# Shaping a minibinder against a Janibacter universal stress protein

The target was a universal stress protein from Janibacter, possibly a single domain of it: MAVEPIIVGIDGSADSVRALTWAAEYARLVDAPLVGLVAWQLEPVYGYMAMTNWETAESVEGEAREMLAETIRTTLGEDAQIEHRSVRGHPAQVLVEASHDAQLVVVGSRGHGGFTGMLLGSVSQHVVTHARCAVTVMPHEDQHKK

The starting design was a 71-residue minibinder: SDDDEYGGIIVVAKNPKLKKFRIDKGYVFSKKLKKKVKKFIASMPEEEREELEKDAEFVFRLAEAAKKLLQ

Predicted starting complex, target first:
Amino acid sequence: MAVEPIIVGIDGSADSVRALTWAAEYARLVDAPLVGLVAWQLEPVYGYMAMTNWETAESVEGEAREMLAETIRTTLGEDAQIEHRSVRGHPAQVLVEASHDAQLVVVGSRGHGGFTGMLLGSVSQHVVTHARCAVTVMPHEDQHKK
Amino acid sequence: SDDDEYGGIIVVAKNPKLKKFRIDKGYVFSKKLKKKVKKFIASMPEEEREELEKDAEFVFRLAEAAKKLLQ
Repeated sequence: MAVEPIIVGIDGSADSVRALTWAAEYARLVDAPLVGLVAWQLEPVYGYMAMTNWETAESVEGEAREMLAETIRTTLGEDAQIEHRSVRGHPAQVLVEASHDAQLVVVGSRGHGGFTGMLLGSVSQHVVTHARCAVTVMPHEDQHKK
Repeated sequence: SDDDEYGGIIVVAKNPKLKKFRIDKGYVFSKKLKKKVKKFIASMPEEEREELEKDAEFVFRLAEAAKKLLQ
């Protein structure tokens, strides 16, 4: 009887903010739980850099969780009732894994990169191809005059 | 509006066999696309059809909602 959630992938980009906005409206329309998900990873540190630059899993995840919370707060307001979820791993793989227990995954078409005319980014294309639930991809919004 | 100048939301079905029918707002509101999907499902083994029909209906309703939310 439990309603499976809608999961939106959030990386702080404008496309992910559009994805979150749409996902929140859709979740309200269909009365489904909404989960905001951030994926994070620790970059390997090799050689001499290990002595001068230091990151921990806690600090990297903490930054990701802060970005997630700030994105949700600024996009949906302080009273938004949305589950915050942080998962270690590559965003595409994390989202595909999450799709096993979701009714819908919502992603932006591109992440922090991209250019005019670019189709789907590598994360959204991987998710579209491999997800075990339906997927909505929000378009990249070009800055063109209307 | 049936025109997607605003960058076209793409909707993709859960079932791998339906993923080739990428439903954007141009295709979602097309009688032609719905007909193609229904024909495809009818050509599949009977034991697969019920699940395929549910997945297709889910995606059609999702695409209709996506269009309404953009208006």

The binder's strand paired with the target's strand at Val135 and Val137. Its second helix met the target's helix end around Val128 to Ala131, and its fourth helix lay over the target's Trp22 and Tyr26.

All structures and effects on binding here were computational predictions, not measurements. Each mutant carried several replacements in the binder and was compared with the parent, the best design up to that point.

## The strand and its flanking helices

Gly7→Met with Val12→Leu was predicted to weaken the interaction. Leu12 kept valine's backbone hydrogen bond to target Val135 and its packing against target Val128, while position 7 lost a faint touch on target Pro139. These small differences did not readily explain the decline.

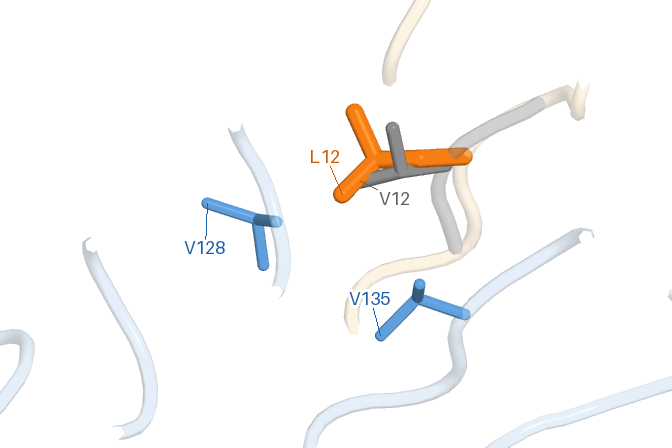
Val12→Leu beside target Val128 and Val135, with the old side chain gray, the new one orange and target residues blue. In every panel, a dashed line is a polar contact in that particular model; a bond that most other predictions lack is treated as absent in the text.

Given Leu62→His and Leu69→Met, the binder was expected to bind far worse. Both leucines had rested on the target's Trp22 and Tyr26, and the mutant could not be placed confidently. A polar histidine may have been a poor match for that hydrophobic patch.

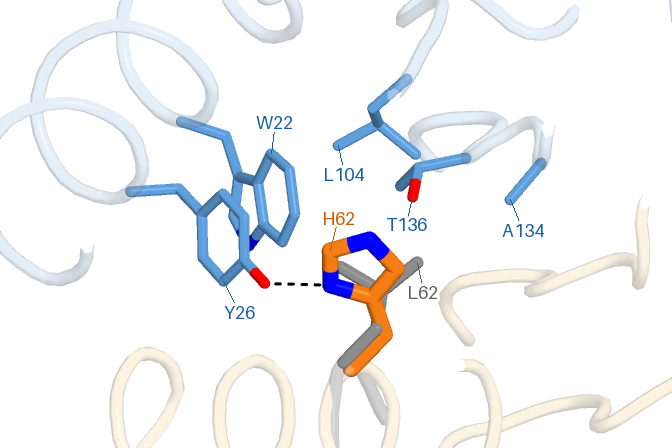
Leu62→His with target Trp22, Tyr26 and Leu104.

Glu5→Pro and Lys19→Tyr severely compromised the predicted affinity, leaving no reliable bound structure. Glu5 had made no lasting contact, but Lys19 had hydrogen-bonded to the target backbone at Val128 and Ala131. Tyrosine probably could not stand in for its flexible, charged side chain, though proline could also have disturbed the first helix.

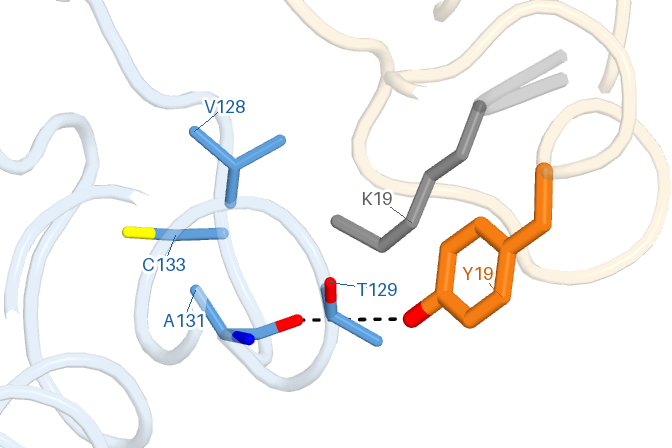
Lys19→Tyr with target Val128, Thr129 and Ala131.

With Lys14→Phe, Lys19→Phe, Arg22→Ile and Phe58→Ser, the binder was expected to bind much less tightly. No dependable pose emerged. Phe19 had no side-chain hydrogen-bond donor, and Ser58 lacked the ring that had covered target Gln103 and Ala134, so there were several plausible causes.

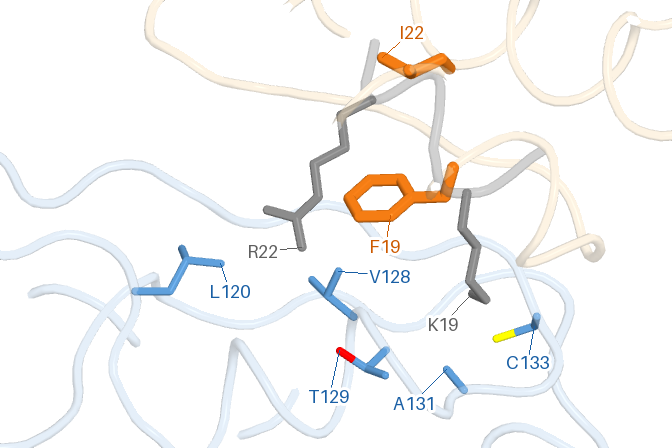
Lys19→Phe and Arg22→Ile, overlaid on the parent's pose, near target Leu120, Val128 and Ala131.

The combination of Val11→Leu, Leu62→Phe, Ala65→Pro and Ala66→Lys greatly weakened the modelled interaction, and its placement was uncertain. Ala65 and Ala66 had sat against the target's Tyr26 and Trp22, respectively. Proline tends to break helices, and a long lysine might have crowded the tryptophan.

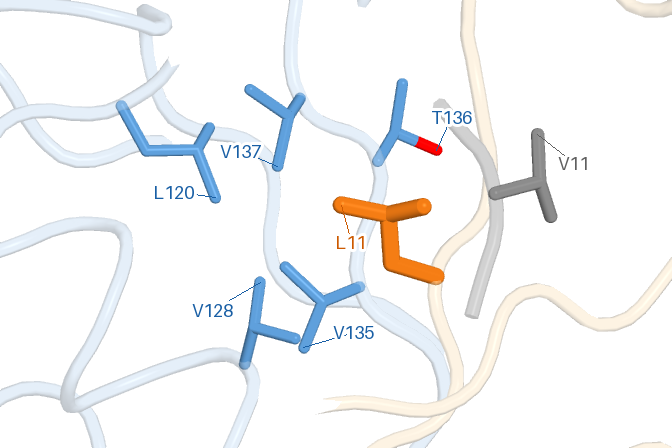
Val11→Leu with target Val135, Thr136 and Val137.

A binder carrying Val12→Ile and Arg22→Tyr was predicted to bind worse. Ile12 preserved valine's contacts, while Tyr22 lost arginine's marginal ones with target Leu120 and Val128. Binder Ile9 left target Trp22, but new packing appeared elsewhere, so the contacts gave no clear cause.

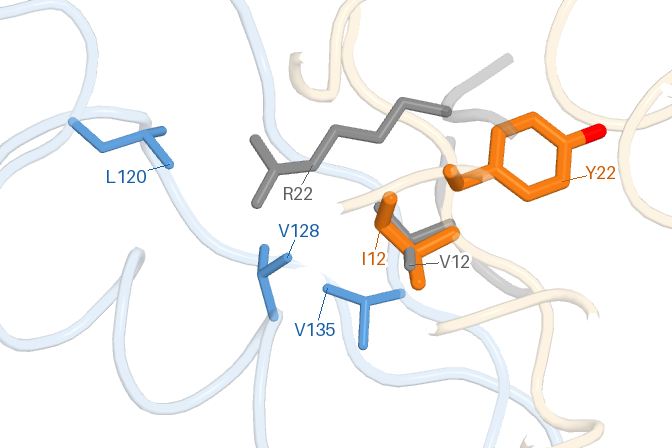
Val12→Ile and Arg22→Tyr near target Leu120, Val128 and Val135.

## The loops and the aromatic patch

Introduced together, Glu5→Asp, Val11→Ala, Lys14→Leu and Arg22→Gln gave a far lower predicted affinity. Of the original residues, only Lys14 had packed firmly on the target, at Cys133. With no trustworthy pose for the mutant, the loss could not be traced to one position.

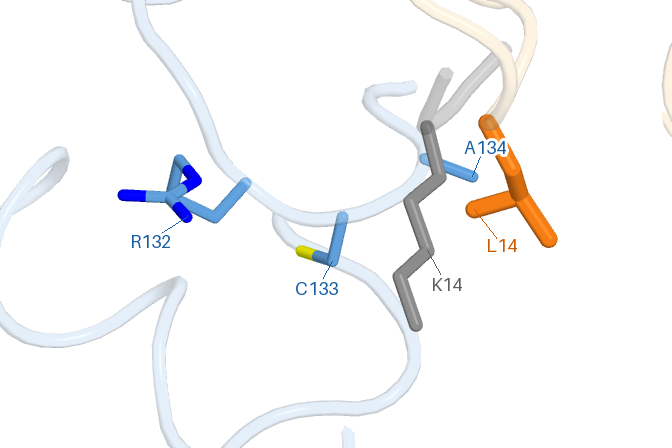
Lys14→Leu with target Arg132, Cys133 and Ala134.

With Arg22→Gln and Leu62→Phe, binding was expected to be much looser. Gln22 made no lasting contact. Phe62 still met the target's Tyr26 and Leu104, but both it and binder Ile9 lost hold of target Trp22. The rigid ring may have fitted this spot less well than leucine.

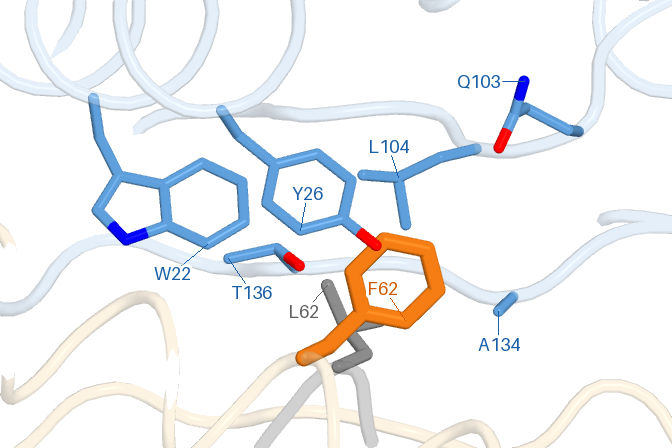
Leu62→Phe with target Trp22, Tyr26 and Leu104.

Tyr6→Arg, Lys14→Leu, Arg22→Asn and Phe58→Leu were predicted to weaken the interaction sharply, and no convincing complex formed in the model. Tyr6 and Arg22 had only grazed the target, making the changes at Lys14 and Phe58 the more obvious suspects, though neither was tested alone.

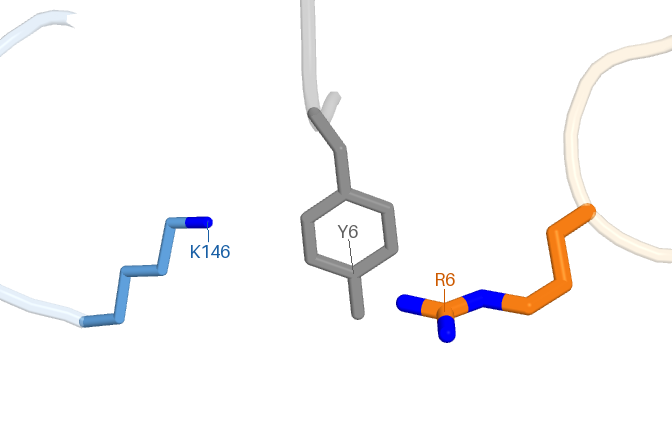
Tyr6→Arg, overlaid on the parent's pose, near target Lys146.

Given Ile9→Val, Lys19→Arg, Leu62→Ile and Ala66→Ser, the binder was expected to bind better. Val9 added the target's Thr136 and Pro139 to its contacts, and Ile62 kept all of leucine's. Arg19 hydrogen-bonded to the target backbone at Thr129 and Ala131. Ser66 still packed on target Trp22 and now hydrogen-bonded to it, adding polarity with little bulk. The credit could not be divided, and all four were carried into the new parent.

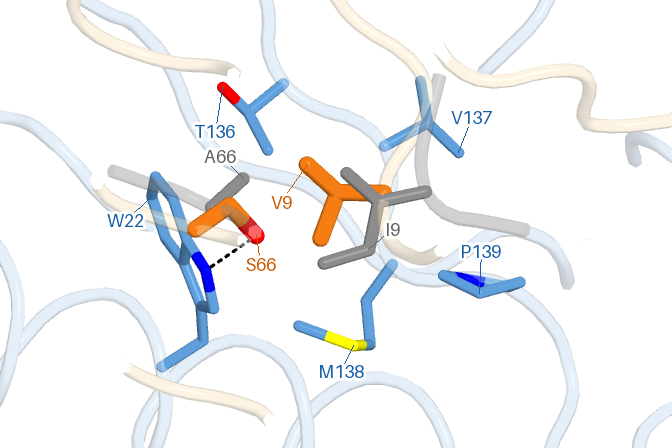
Ile9→Val and Ala66→Ser with target Trp22, Thr136, Met138 and Pro139.

## The helix end and the polar contacts

Introduced into this parent, Arg19→His and Ser66→Ala lowered the predicted affinity. The shorter His19 lost arginine's backbone hydrogen bonds and only brushed target Val128. Ala66 stayed against target Trp22 without the hydrogen bond, and binder Val9 slipped off that ring. The polar contacts probably mattered, although their separate contributions remained unknown.

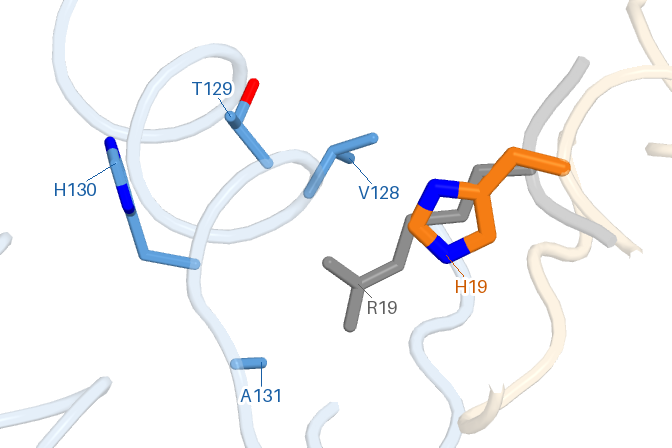
Arg19→His with target Val128, Thr129 and Ala131.

With Lys14→Pro and Leu69→Met, the binder was expected to bind less tightly. Both kept their old contacts, with Pro14 also reaching target Ala134 and Met69 reaching target Leu29, so lost packing did not explain the result. Met69 was evidently compatible with a bound pose, which cast more suspicion on His62 in the earlier pairing.

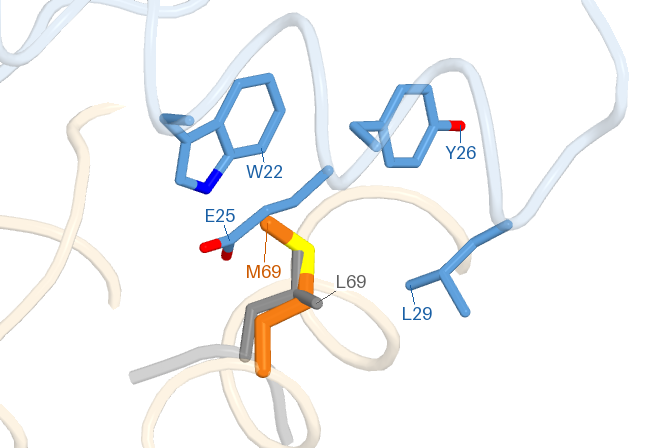
Leu69→Met with target Trp22, Glu25, Tyr26 and Leu29.

Together, Tyr6→Lys, Ile10→Leu, Gly26→Ala and Ile62→Val greatly weakened the computed interaction. Leu10 remained paired with target Val137, and binder position 26 stayed off the interface. Lys6 gave up tyrosine's packing on target His144, while the smaller Val62 no longer reached target Leu104. Either loss, or strain from replacing a loop glycine, could have contributed.

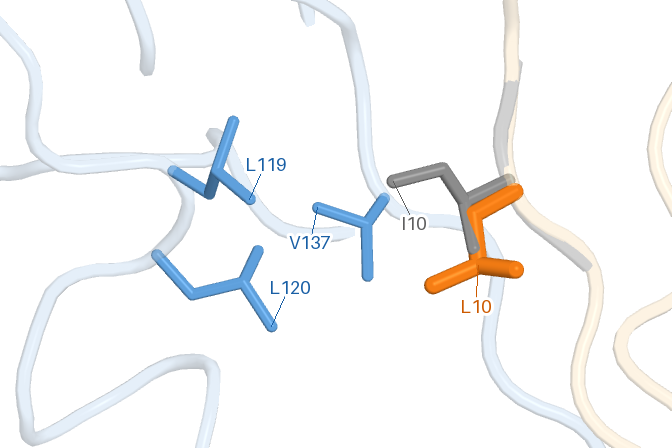
Ile10→Leu with target Leu119, Leu120 and Val137.

A binder given Lys14→Gly and Arg19→Ala was predicted to bind far worse. Gly14 merely skimmed the target loop from Ala131 to Ala134, where lysine had packed on Cys133, and Ala19 made no lasting contact. Trimming both long side chains apparently released this edge of the interface.

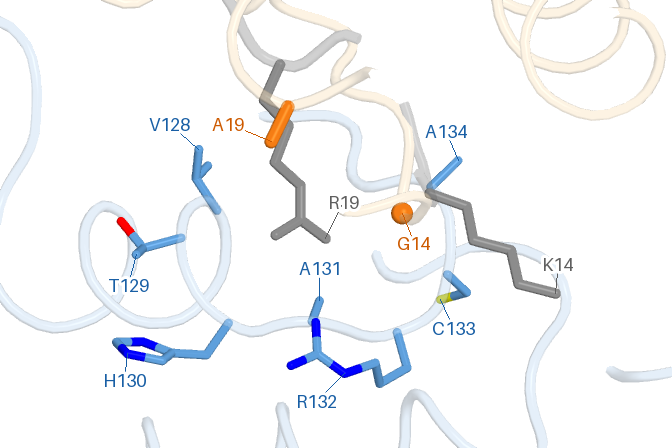
Lys14→Gly and Arg19→Ala along the target's Val128 to Ala134.

## The strand and the fourth helix

Gly8→Thr, Val9→Phe, Lys14→His and Leu70→Arg severely compromised the predicted affinity, and the mutant had no credible pose. Val9 had nestled among the target's Trp22, Thr136, Met138 and Pro139, where phenylalanine may have been too large. Arg70 also put a charge where leucine had lightly touched that tryptophan.

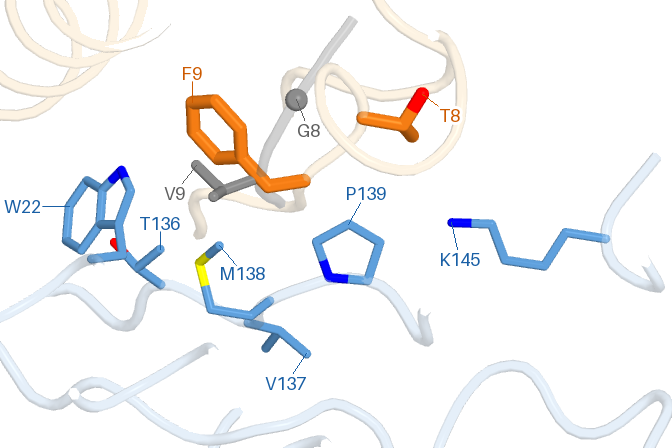
Val9→Phe and Gly8→Thr with target Trp22, Thr136, Met138 and Pro139.

With Val11→Ile and Leu69→Ile, the binder was expected to bind more tightly. Ile11, like valine, only grazed target Val135 and Thr136. Ile69 kept the target's Trp22, Glu25 and Tyr26 and added Leu29, while binder Leu70 settled onto that tryptophan. Met69 had also reached Leu29, so overall fit probably mattered more than that one contact. This mutant became the parent.

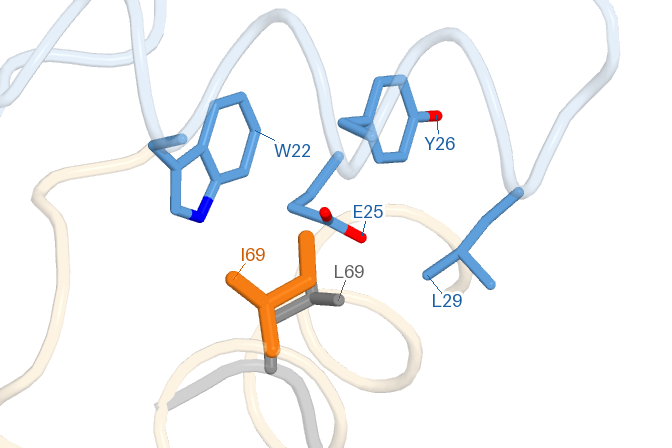
Leu69→Ile with target Trp22, Glu25, Tyr26 and Leu29.

Ile10→Lys with Arg22→Met was predicted to strengthen the interaction. Lys10 retained both the backbone hydrogen bond and the packing with target Val137, while Met22 lost arginine's faint touch on target Val128. Elsewhere, binder Val12 gained packing on target Val135, and binder Arg19 packed on target Ala131 and hydrogen-bonded to the backbone of target Cys133. Binder Val9 lost most of its packing. The gain may have come from a shift in how the binder sat, and both replacements were kept.

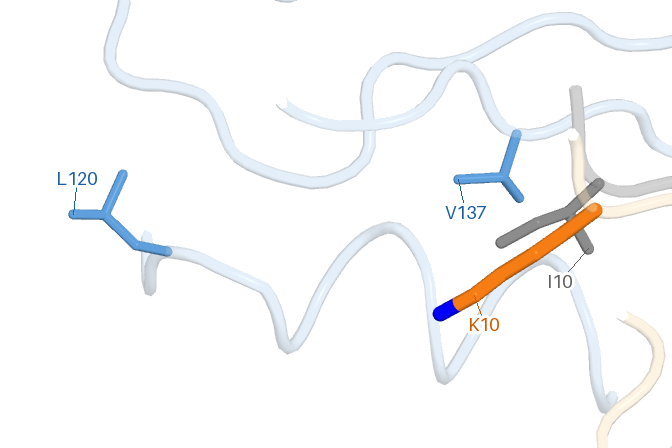
Ile10→Lys with target Leu120 and Val137.

## The whole interface

That last mutant was the best design overall, with a confidently modelled interface and far better predicted binding than the start: SDDDEYGGVKIVAKNPKLRKFMIDKGYVFSKKLKKKVKKFIASMPEEEREELEKDAEFVFRIAEASKKILQ

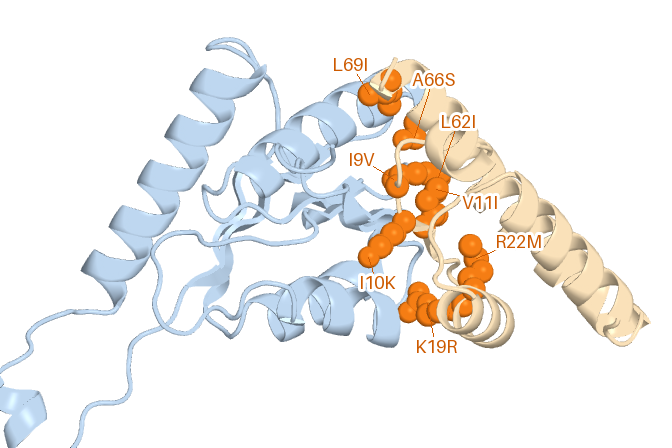
The final complex, with the target pale blue, the binder pale orange and side chains that differ from the start as orange spheres.

The predictions favored a binder strand paired through positions 10 and 12 with the target's Val137 and Val135. Position 10 accepted lysine, while valine remained the choice at 12. At the target's helix end, they favored a long, positively charged donor at binder position 19, with arginine reaching the backbone of Ala131 and Cys133. Binder Lys14 packed on target Cys133, binder Ile23 and Tyr27 on target Val128, and binder Phe58 on target Gln103 and Ala134.

Over the target's Trp22 and Tyr26, the predictions favored branched aliphatic side chains at binder positions 62, 69 and 70, with isoleucine at the first two. Small residues suited the positions between them: alanine at 65 and a hydrogen-bonding serine at 66.

They disfavored mutants with aromatic or short residues at binder position 19, rings or valine at 62, phenylalanine at 9, proline within the fourth helix, or any tested replacement of Lys14 or Phe58. Because replacements always came in groups, these preferences were inferences from combinations.